An arginine, with a long aliphatic stem and a charged tip that can donate hydrogen bonds, stands out in an otherwise largely nonpolar, helical site on the DUF3572 domain-containing protein from Shinella. A nanobody against this site was varied round by round, and each variant was compared with the reference, the best design up to that point. All structures and outcomes here were computed from a model, so they are plausible predictions that no measurement has confirmed.

Target sequence: MKRQKETPAREDADATALSILGWLAGEPELLSRFLALTGVAPGEVRNAVNDHGFLAGLVDFLMEHEPTLLAFSAATGIQPEAVVHAHAVLSGPHGGGDF

Starting nanobody, numbered sequentially along its chain: QVQLVESGGGLVQAGGSLRLSCAASGLTDSIFVMGWFRQAPGKEREFVAAILLGRFPNYADSVKGRFTISRDNSKNTQYLQMNSLKPEDTAVYYCAAGVTVFVIREEYYDYWGQGTQVTVSS

In silico complex, binder last:
């Protein structure tokens, strides 16, 4: 079993992604759309929260829809810049191969 | 199987505060969301607040800024701190627990407590 130590930046990005999930829990139409795009059933989410691809997908979902990103920021107080930073961290060599 | 027991209800004057508690026991490892619903006489049961993963609260618009949901992980207990209470907050308050990620509707919750009465007088 490969065990990776997460950097502080990665830990912050994961926390941002989970905050998005926490907000989506109260937004059933948006959450249903996200789950449909990922193919993850609602009952599978408890295990998916440990999956890098799922967390990156949460950030991507907001980054692709500026009105949704701004609604998240207004509701949570988390600045859009934190989501942009999480996107950069999760899309790097570990997350998506973007360079 | 999960058992939920509410406490902390009572009679309070408008503007006052109450703290509701919900203790969970049994196979609690399956719980993903803990929530509170309320039912006033002659009304449908409505969502009040929920906490996902013990970390992420969601509130009904009617209670935002006045109610706070929190969890004590060491005791498998969640709390609803109710401040600035109004007569329209009068209801039976139910603790609920669910295994899914959706929090707003009662059909998302698999386990329910017996309820605790909150009465807010003018």
């Amino acid at each position: 079993m490969k065990r990776q130590k997460e950097t502080p930046a990665r830990e912050d990005a994961d926390a941002t992604a989970l905050s998005i999930l926490g907000w989506l829990a109260g937004e059933p139409e948006l959450l249903s759309r996200f789950l449909a795009l990922t193919g993850v059933a609602p009952g599978e989410v408890r295990n998916a929260v440990n999956d890098h691809g799922f967390l990156a997908g949460l950030v991507d979902f907001l980054m692709e829809h500026e009105p949704t990103l701004l609604a998240f920021s207004a509701a949570t107080g988390i600045q859009p810049e934190a989501v942009v930073h999480a996107h950069a961290v999760l899309s790097g060599p570990h997350g998506g191969g973007d360079f | 199987q999960v058992q939920l027991v509410e406490s902390g209800g009572g009679l309070v004057q408008a503007g006052g505060s109450l703290r509701l508690s919900c203790a969970a026991s049994g196979l609690t490892d399956s719980i993903f969301v803990m929530g509170w619903f309320r039912q006033a006489p002659g009304k449908e049961r409505e969502f009040v607040a929920a906490i996902l993963l013990g970390r992420f609260p969601n509130y009904a618009d009617s209670v935002k800024g006045r109610f706070t949901i929190s969890r004590d992980n060491s005791k498998n207990t969640q709390y609803l701190q109710m401040n600035s209470l109004k007569p329209e907050d009068t209801a039976v308050y139910y603790c609920a627990a669910g295994v899914t990620v959706f929090v707003i509707r009662e059909e998302y919750y698999d386990y329910w407590g017996q309820g605790t009465q909150v009465t807010v007088s003018s």

At the start, that arginine, target Arg46, hydrogen-bonded to the backbone of binder Ser30 and Val99, while binder Phe32 lay against it and target Val45. In CDR2, Leu52 met target Leu21, Phe56 covered target Leu18, Ser19 and Gly22, and Asn58 bonded to the backbone of target Gly22. CDR3 presented a hydrophobic stretch of Val101, Phe102, Val103 and Ile104. Every substitution below was made in the binder.

Round 1 introduced Ile104→Tyr in CDR3, and the variant ranked worse than the starting design. Isoleucine had rested on target Gly26. Tyrosine kept that contact, added a hydrogen bond to the glycine's backbone and reached target Pro28, while binder Thr100 met target Pro42. However, binder Ser30 lost its bond to target Arg46, so the local gains may have come at the expense of the fit elsewhere.

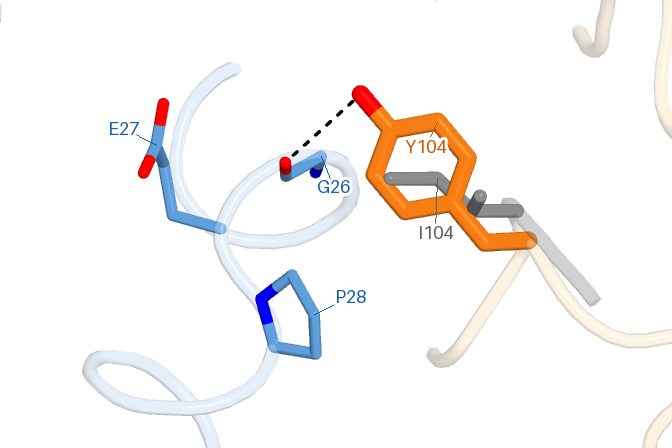
Ile104→Tyr is shown beside target Gly26, Glu27 and Pro28, with the old side chain gray, the new one orange and the target's residues blue. Each close-up shows one of several predicted models, with close polar atoms joined by dashes; some don't hold up in repeat predictions, and the text doesn't count them.

In round 2, Val103→Gly in CDR3 was predicted to bind more weakly. Valine had sat against target Ala25, which glycine only grazed. Binder Val101 also lost target Leu21 and Leu31, and new contacts in CDR1 and CDR2 did not compensate. Removing a branched side chain probably both uncovered the alanine and loosened the loop.

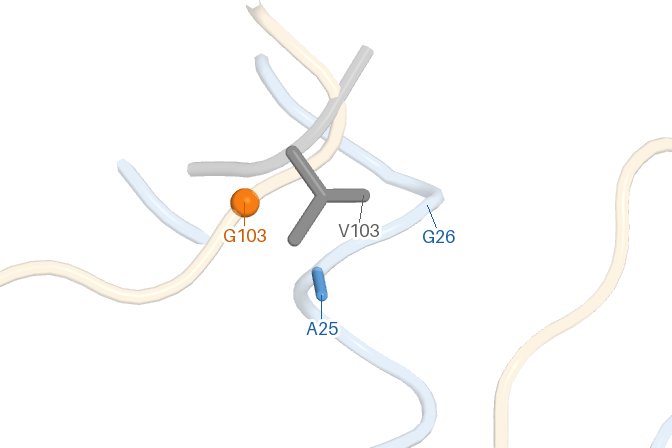
Val103→Gly is shown with target Ala25 and Gly26.

Round 3 combined Pro57→Thr in CDR2 with Val101→Leu in CDR3 and ranked far worse. The proline had made no lasting contact, whereas the valine had nestled among target Leu21, Leu31, Pro42 and Val45. The variant could not be placed reliably on the target. Leucine may have been too long for that hollow, or losing proline may have altered CDR2, but the pairing left the cause open.

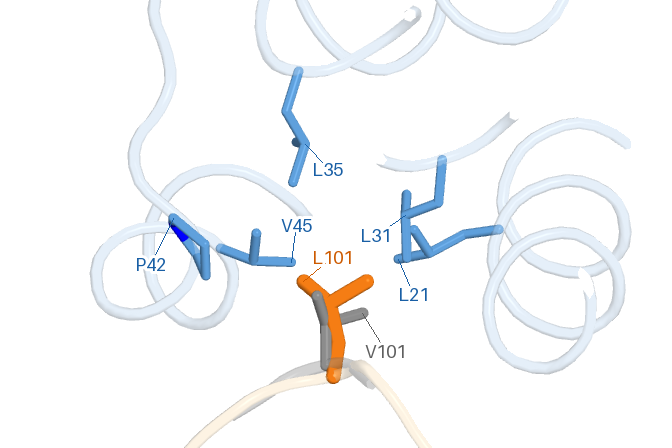
Val101→Leu appears among target Leu21, Leu31, Leu35, Pro42 and Val45.

Ile31→Gln in CDR1 and Phe102→Leu in CDR3 came together in round 4, and the design ranked worse. Glutamine gave up the isoleucine's faint contact with target Arg46. The phenylalanine had spanned target Pro28, Leu31, Ser32, Leu35 and Pro42, of which leucine retained only Leu31 and Pro42. Nearby CDR3 contacts also disappeared, including the bond from binder Val99 to target Arg46, suggesting a less well seated loop.

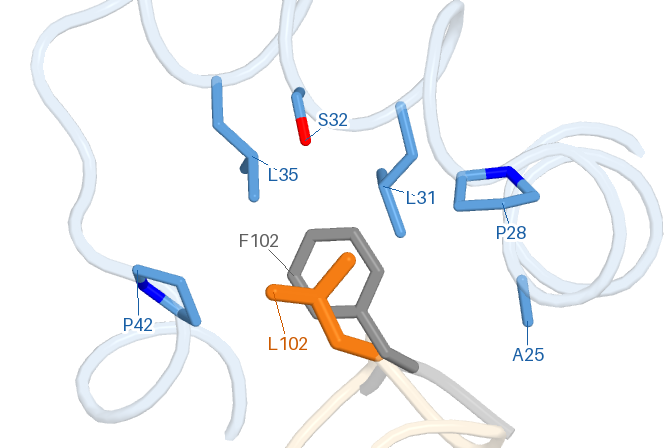
Phe102→Leu is drawn with target Pro28, Leu31, Ser32, Leu35 and Pro42.

Round 5 made Phe102→Leu alone, and predicted binding was far weaker. The ring's broad contact around target Leu31 gave way to a complex with no dependable arrangement. Leucine was therefore unfavorable here by itself, though the contacts did not explain why it had fared less badly alongside binder Gln31.

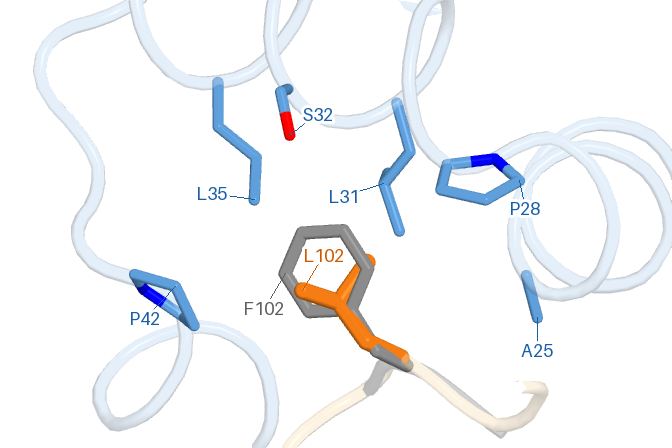
Phe102→Leu is shown near target Ala25, Pro28, Leu31, Ser32, Leu35 and Pro42.

With Phe32→His in CDR1, round 6 ranked worse. Histidine left target Val45 and Arg46 for target Gly43. The arginine changed partners, bonding to the backbone of binder Asp29 and Ile31 in place of Ser30 and Val99. A smaller, more polar ring was probably a poorer match for the valine and the arginine's stem.

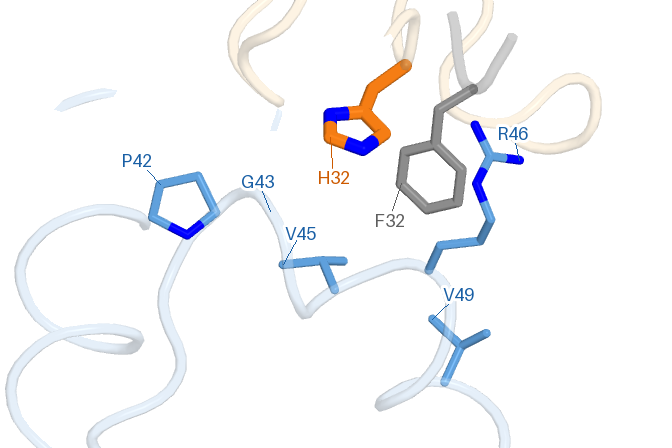
Phe32→His appears with target Pro42, Gly43, Val45, Arg46 and Val49.

Round 7 paired Phe32→Leu with Val101→Ser and ranked far worse. Both original side chains had touched target Val45, and without them the model found no convincing complex. Serine put a hydroxyl where valine had faced nonpolar neighbors, and leucine removed a flat ring. Either could have contributed.

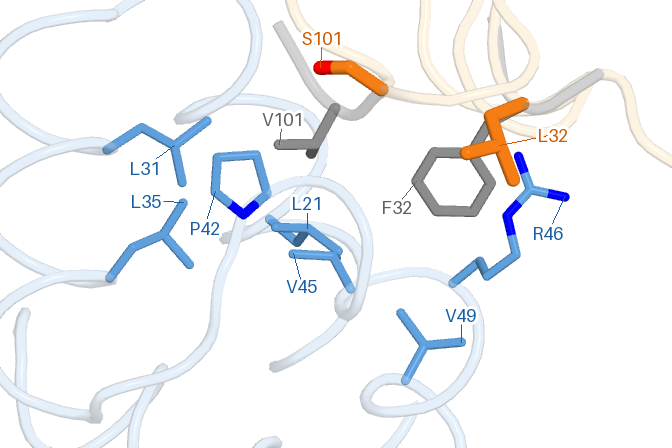
Val101→Ser and Phe32→Leu are laid onto the earlier design's pose near target Leu21, Leu31, Pro42, Val45 and Arg46.

In round 8, Phe102→Val ranked better and became the reference. Valine held only target Pro42 out of the patch the ring had covered, but binder Thr100 now met target Pro42 and Gly43, and binder Asn58 gained target Gly26. The compact, beta-branched residue may have let its surroundings settle closer in a way that leucine had not. Size alone did not order the results at this position.

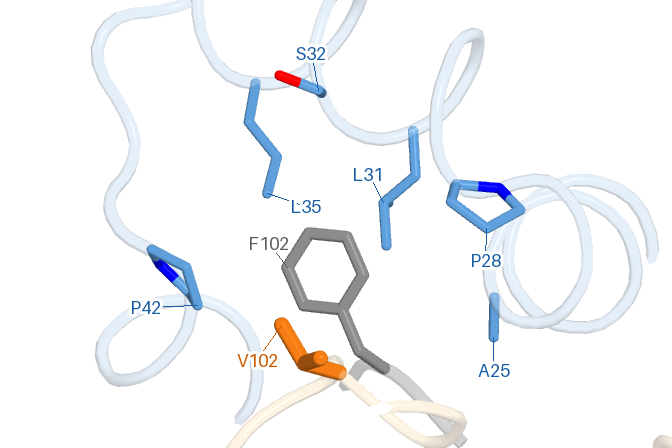
Phe102→Val is shown with target Pro28, Leu31, Ser32, Leu35 and Pro42.

Round 9 added Phe32→Leu to the Val102 design, and the result was predicted to bind far more weakly. Leucine stayed against target Arg46 but lost target Val45. The arginine's backbone partner shifted from binder Ser30 to Ile31, and binder Asn58 let go of target Gly26. Hydrophobicity without the ring's shape and reach was apparently insufficient.

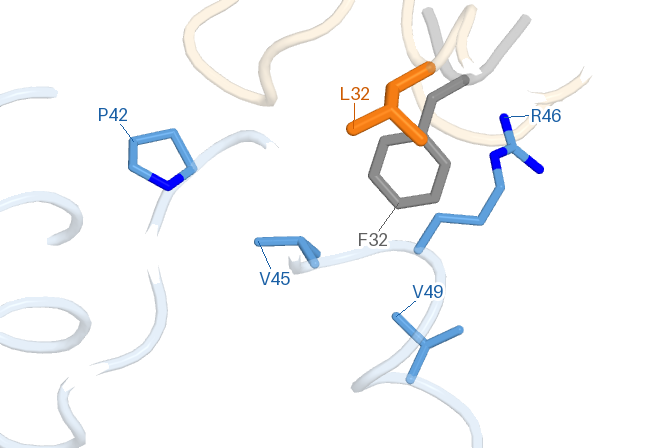
Phe32→Leu is drawn beside target Pro42, Val45, Arg46 and Val49.

Phe56→Ser in CDR2, the substitution of round 10, ranked far worse. The phenylalanine had lain across target Leu18, Ser19 and Gly22, and the serine variant had no trustworthy placement. A glycine leaves an open spot on a helix where a ring can lie close, and serine was probably too small and polar to cover it.

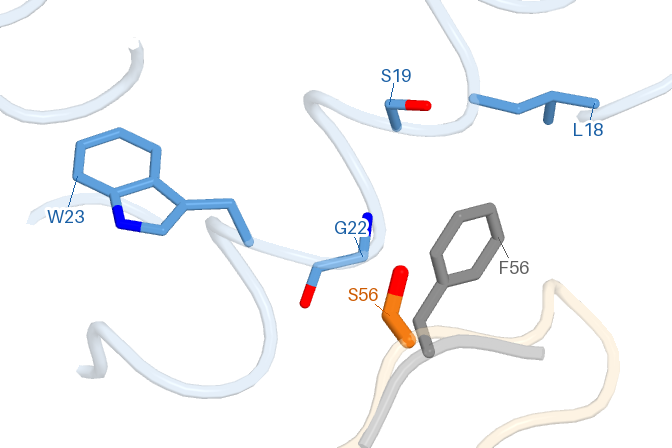
Phe56→Ser is laid onto the earlier design's pose beside target Leu18, Ser19, Gly22 and Trp23.

Round 11 brought Phe56→Asn together with Val102→Leu and ranked far worse. The ring over target Gly22 and the valine against target Pro42 were both replaced, and the resulting structure was too uncertain to read. Earlier rounds cast suspicion on each substitution, so neither could take the blame alone.

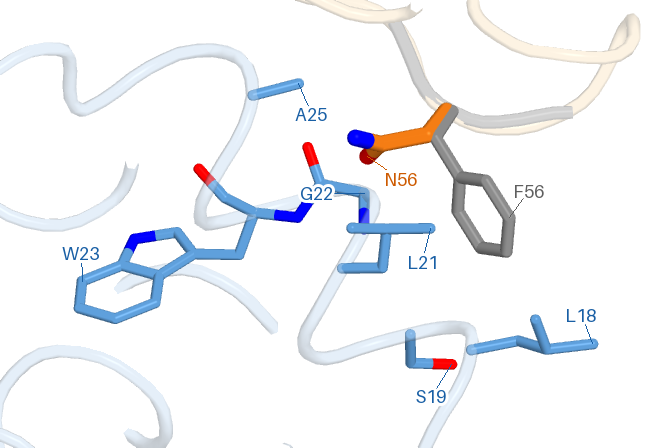
Phe56→Asn is overlaid on the earlier design's pose with target Leu18, Ser19, Leu21, Gly22, Trp23 and Ala25.

For Asn58→Asp in CDR2, round 12 predicted far weaker binding. In the reference, asparagine had hydrogen-bonded to the backbone of target Gly22 and Gly26, while the aspartate variant found no settled position. Aspartate has nearly the same shape, but it is negatively charged and cannot donate a hydrogen bond, which would suit backbone carbonyls poorly.

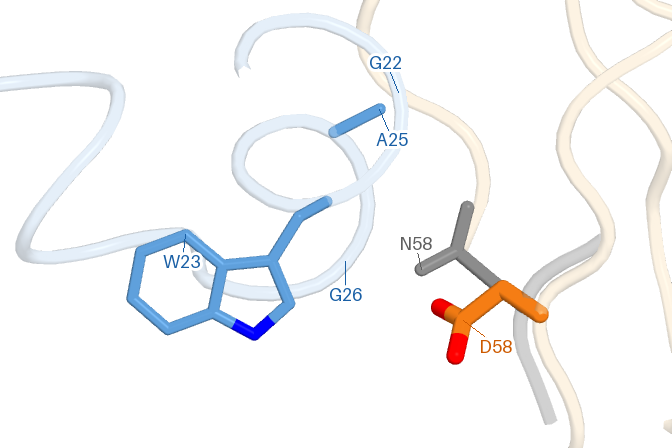
Asn58→Asp is shown with target Gly22, Trp23, Ala25 and Gly26.

Round 13 tried Phe32→Trp, which ranked far worse. Phenylalanine had fitted against target Val45 and Arg46, but no reliable complex emerged with tryptophan. Since aromatic character was preserved, the bulk of the double ring was a likely obstacle.

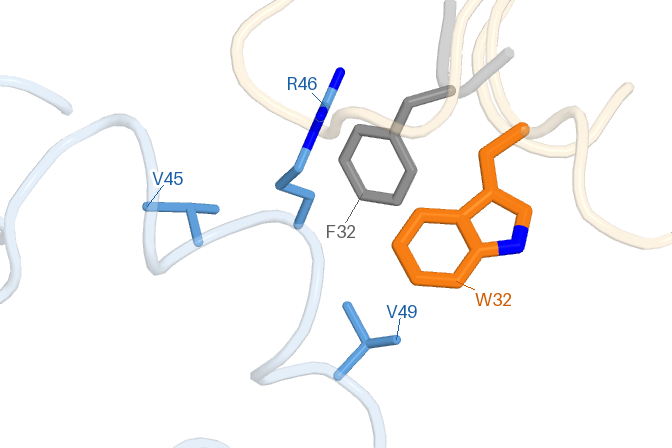
Phe32→Trp appears next to target Val45, Arg46 and Val49.

In round 14, Thr100→Tyr in CDR3 was predicted to bind more tightly. Tyrosine touched target Pro42 and Gly43, as threonine had, but an aromatic face plausibly covers a proline and an exposed glycine better. Binder Phe32 also reached target Val49, binder Val99 leaned on target Arg46, and binder Val103 formed a backbone-to-backbone hydrogen bond with target Ala25. Binder Ser30 lost its bond to the arginine, and binder Asn58 lost target Gly26. The reference now carried Tyr100 and Val102.

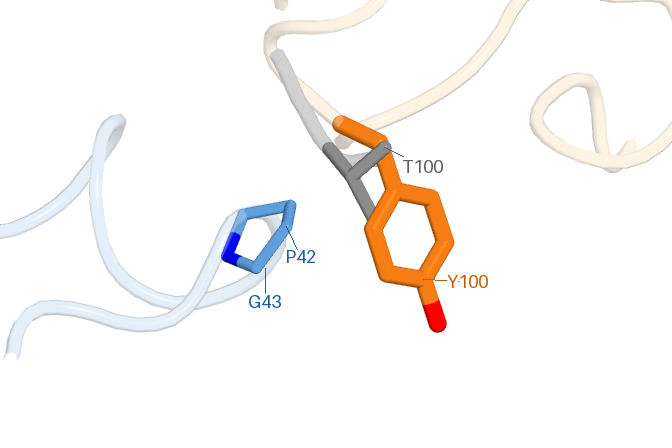
Thr100→Tyr is drawn with target Pro42 and Gly43.

Phe32→Ile followed in round 15 and ranked far worse. Where the ring had bridged target Val45, Arg46 and Val49, isoleucine held only the arginine. Binder Val99 no longer leaned on that residue, and a new bond to it from the backbone of binder Asp29 did not make up the difference. Like leucine, isoleucine seemed unable to reach the target's valines.

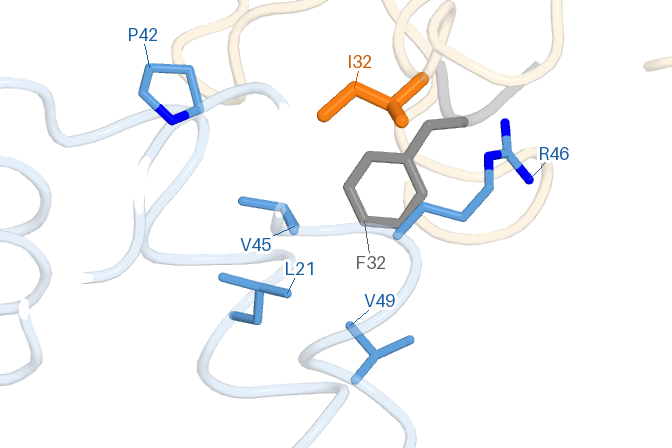
Phe32→Ile is shown near target Leu21, Pro42, Val45, Arg46 and Val49.

Round 16 made Val101→Phe, and the variant was predicted to bind far more weakly. Valine had occupied the hollow lined by target Leu21, Leu31, Pro42 and Val45, and with phenylalanine the nanobody's placement became uncertain. This isolated substitution suggested a tight limit on size, consistent with the paired leucine variant of round 3.

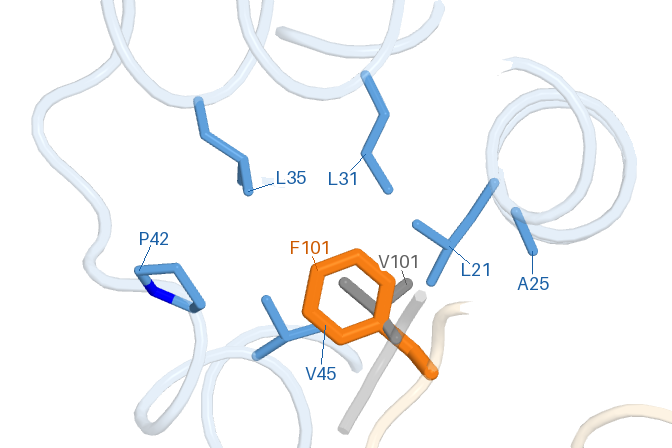
Val101→Phe appears among target Leu21, Ala25, Leu31, Leu35, Pro42 and Val45.

Round 17 combined Val102→Phe with Ile104→Thr and ranked better, so both entered the reference. By this stage the valine only brushed target Ala25 and Leu31, and the restored ring again spread over target Pro28, Leu31, Ser32, Leu35 and Pro42. Threonine lay against target Gly26, whereas isoleucine had moved to target Pro28, and binder Asn58 regained contact with that glycine. Wider nonpolar coverage and a smaller residue beside the glycine may both have helped, but their effects were not separated.

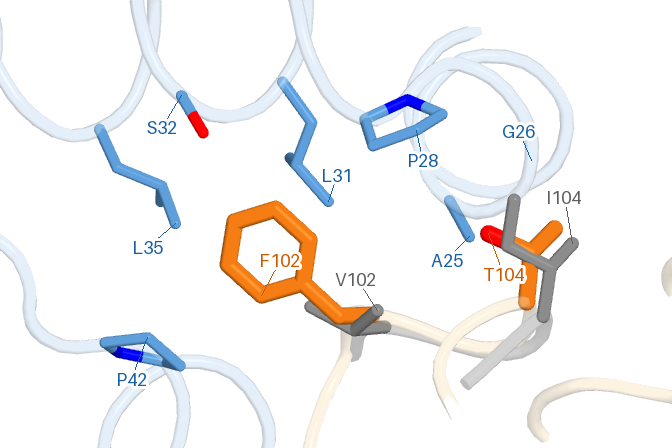
Val102→Phe and Ile104→Thr are shown with target Gly26, Pro28, Leu31, Ser32, Leu35 and Pro42.

In round 18, Asp29→Gln and Ser30→Gln in CDR1 left the ranking essentially unchanged and were not kept. Neither residue at binder position 29 held a steady contact. Binder Ser30, whose backbone was again bonded to target Arg46 in the reference, gave way to a glutamine that merely skimmed it. That bond therefore appeared to contribute little.

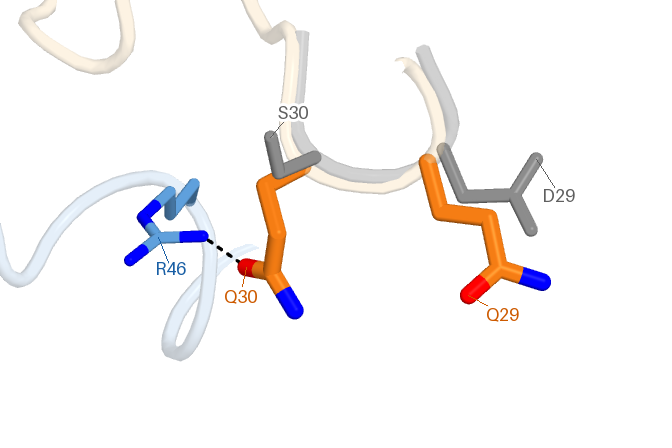
Asp29→Gln and Ser30→Gln are drawn beside target Arg46.

Round 19 introduced Phe32→Pro, and the design ranked worse. Proline scarcely reached target Arg46 and lost target Val45 and Val49, probably leaving that nonpolar patch uncovered. The contacts did not explain why it cost less than leucine or isoleucine had.

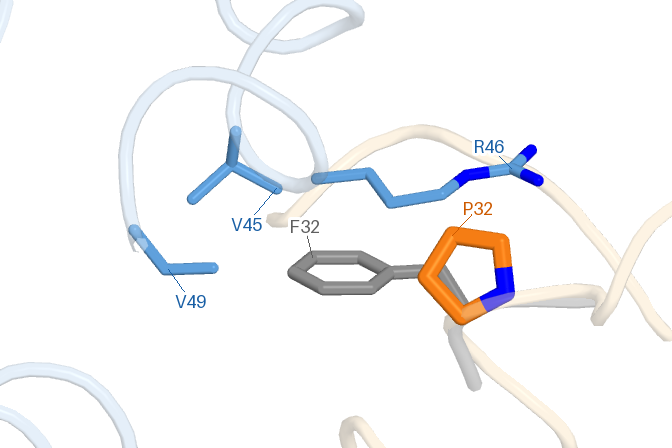
Phe32→Pro is shown with target Val45, Arg46 and Val49.

The best design overall was that of round 17, which ranked far better than the start. It differed only by Thr100→Tyr and Ile104→Thr, because position 102 had returned to phenylalanine. Its interface was predicted with confidence and also included binder Tyr108 against target Pro42.

Final nanobody: QVQLVESGGGLVQAGGSLRLSCAASGLTDSIFVMGWFRQAPGKEREFVAAILLGRFPNYADSVKGRFTISRDNSKNTQYLQMNSLKPEDTAVYYCAAGVYVFVTREEYYDYWGQGTQVTVSS

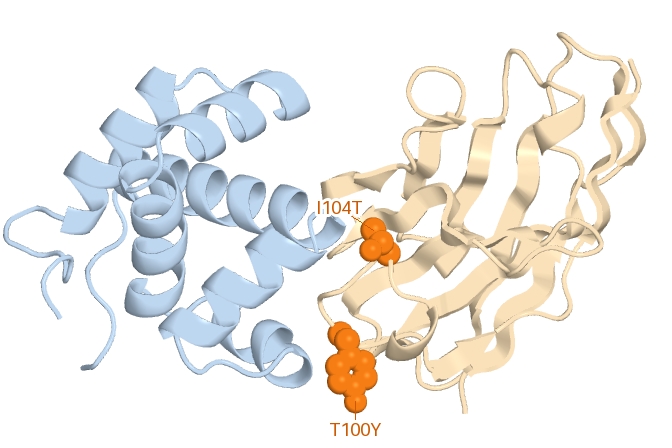
The whole final complex is shown with the target pale blue, the binder pale orange and the side chains from Thr100→Tyr and Ile104→Thr as orange spheres.

For this target, the predictions favored aromatic rings laid over the helical surface, around a small hydrophobic anchor. Binder Phe32 covered target Val45, Arg46 and Val49, and it outranked histidine, leucine, isoleucine, tryptophan and proline. Binder Phe56 suited the surface around target Gly22, and binder Tyr100 suited target Pro42 and Gly43. Binder Val101 supplied the anchor among target Leu31, Pro42 and Val45. At binder position 102, valine was preferred in the starting background, while phenylalanine served in the best design alongside Tyr100 and Thr104, so that choice should be judged together with its neighbors.

Along target Gly22 to Gly26, the predictions favored a neutral hydrogen-bond donor at binder position 58, valine over glycine at 103 and, with less certainty, a small residue such as threonine at 104. Binder positions 29 and 30 tolerated glutamine. The changes to avoid, by these predictions, were replacing Phe32, putting a small polar residue at 56 or a negative charge at 58, enlarging Val101, and using leucine at 102, glycine at 103 or tyrosine at 104.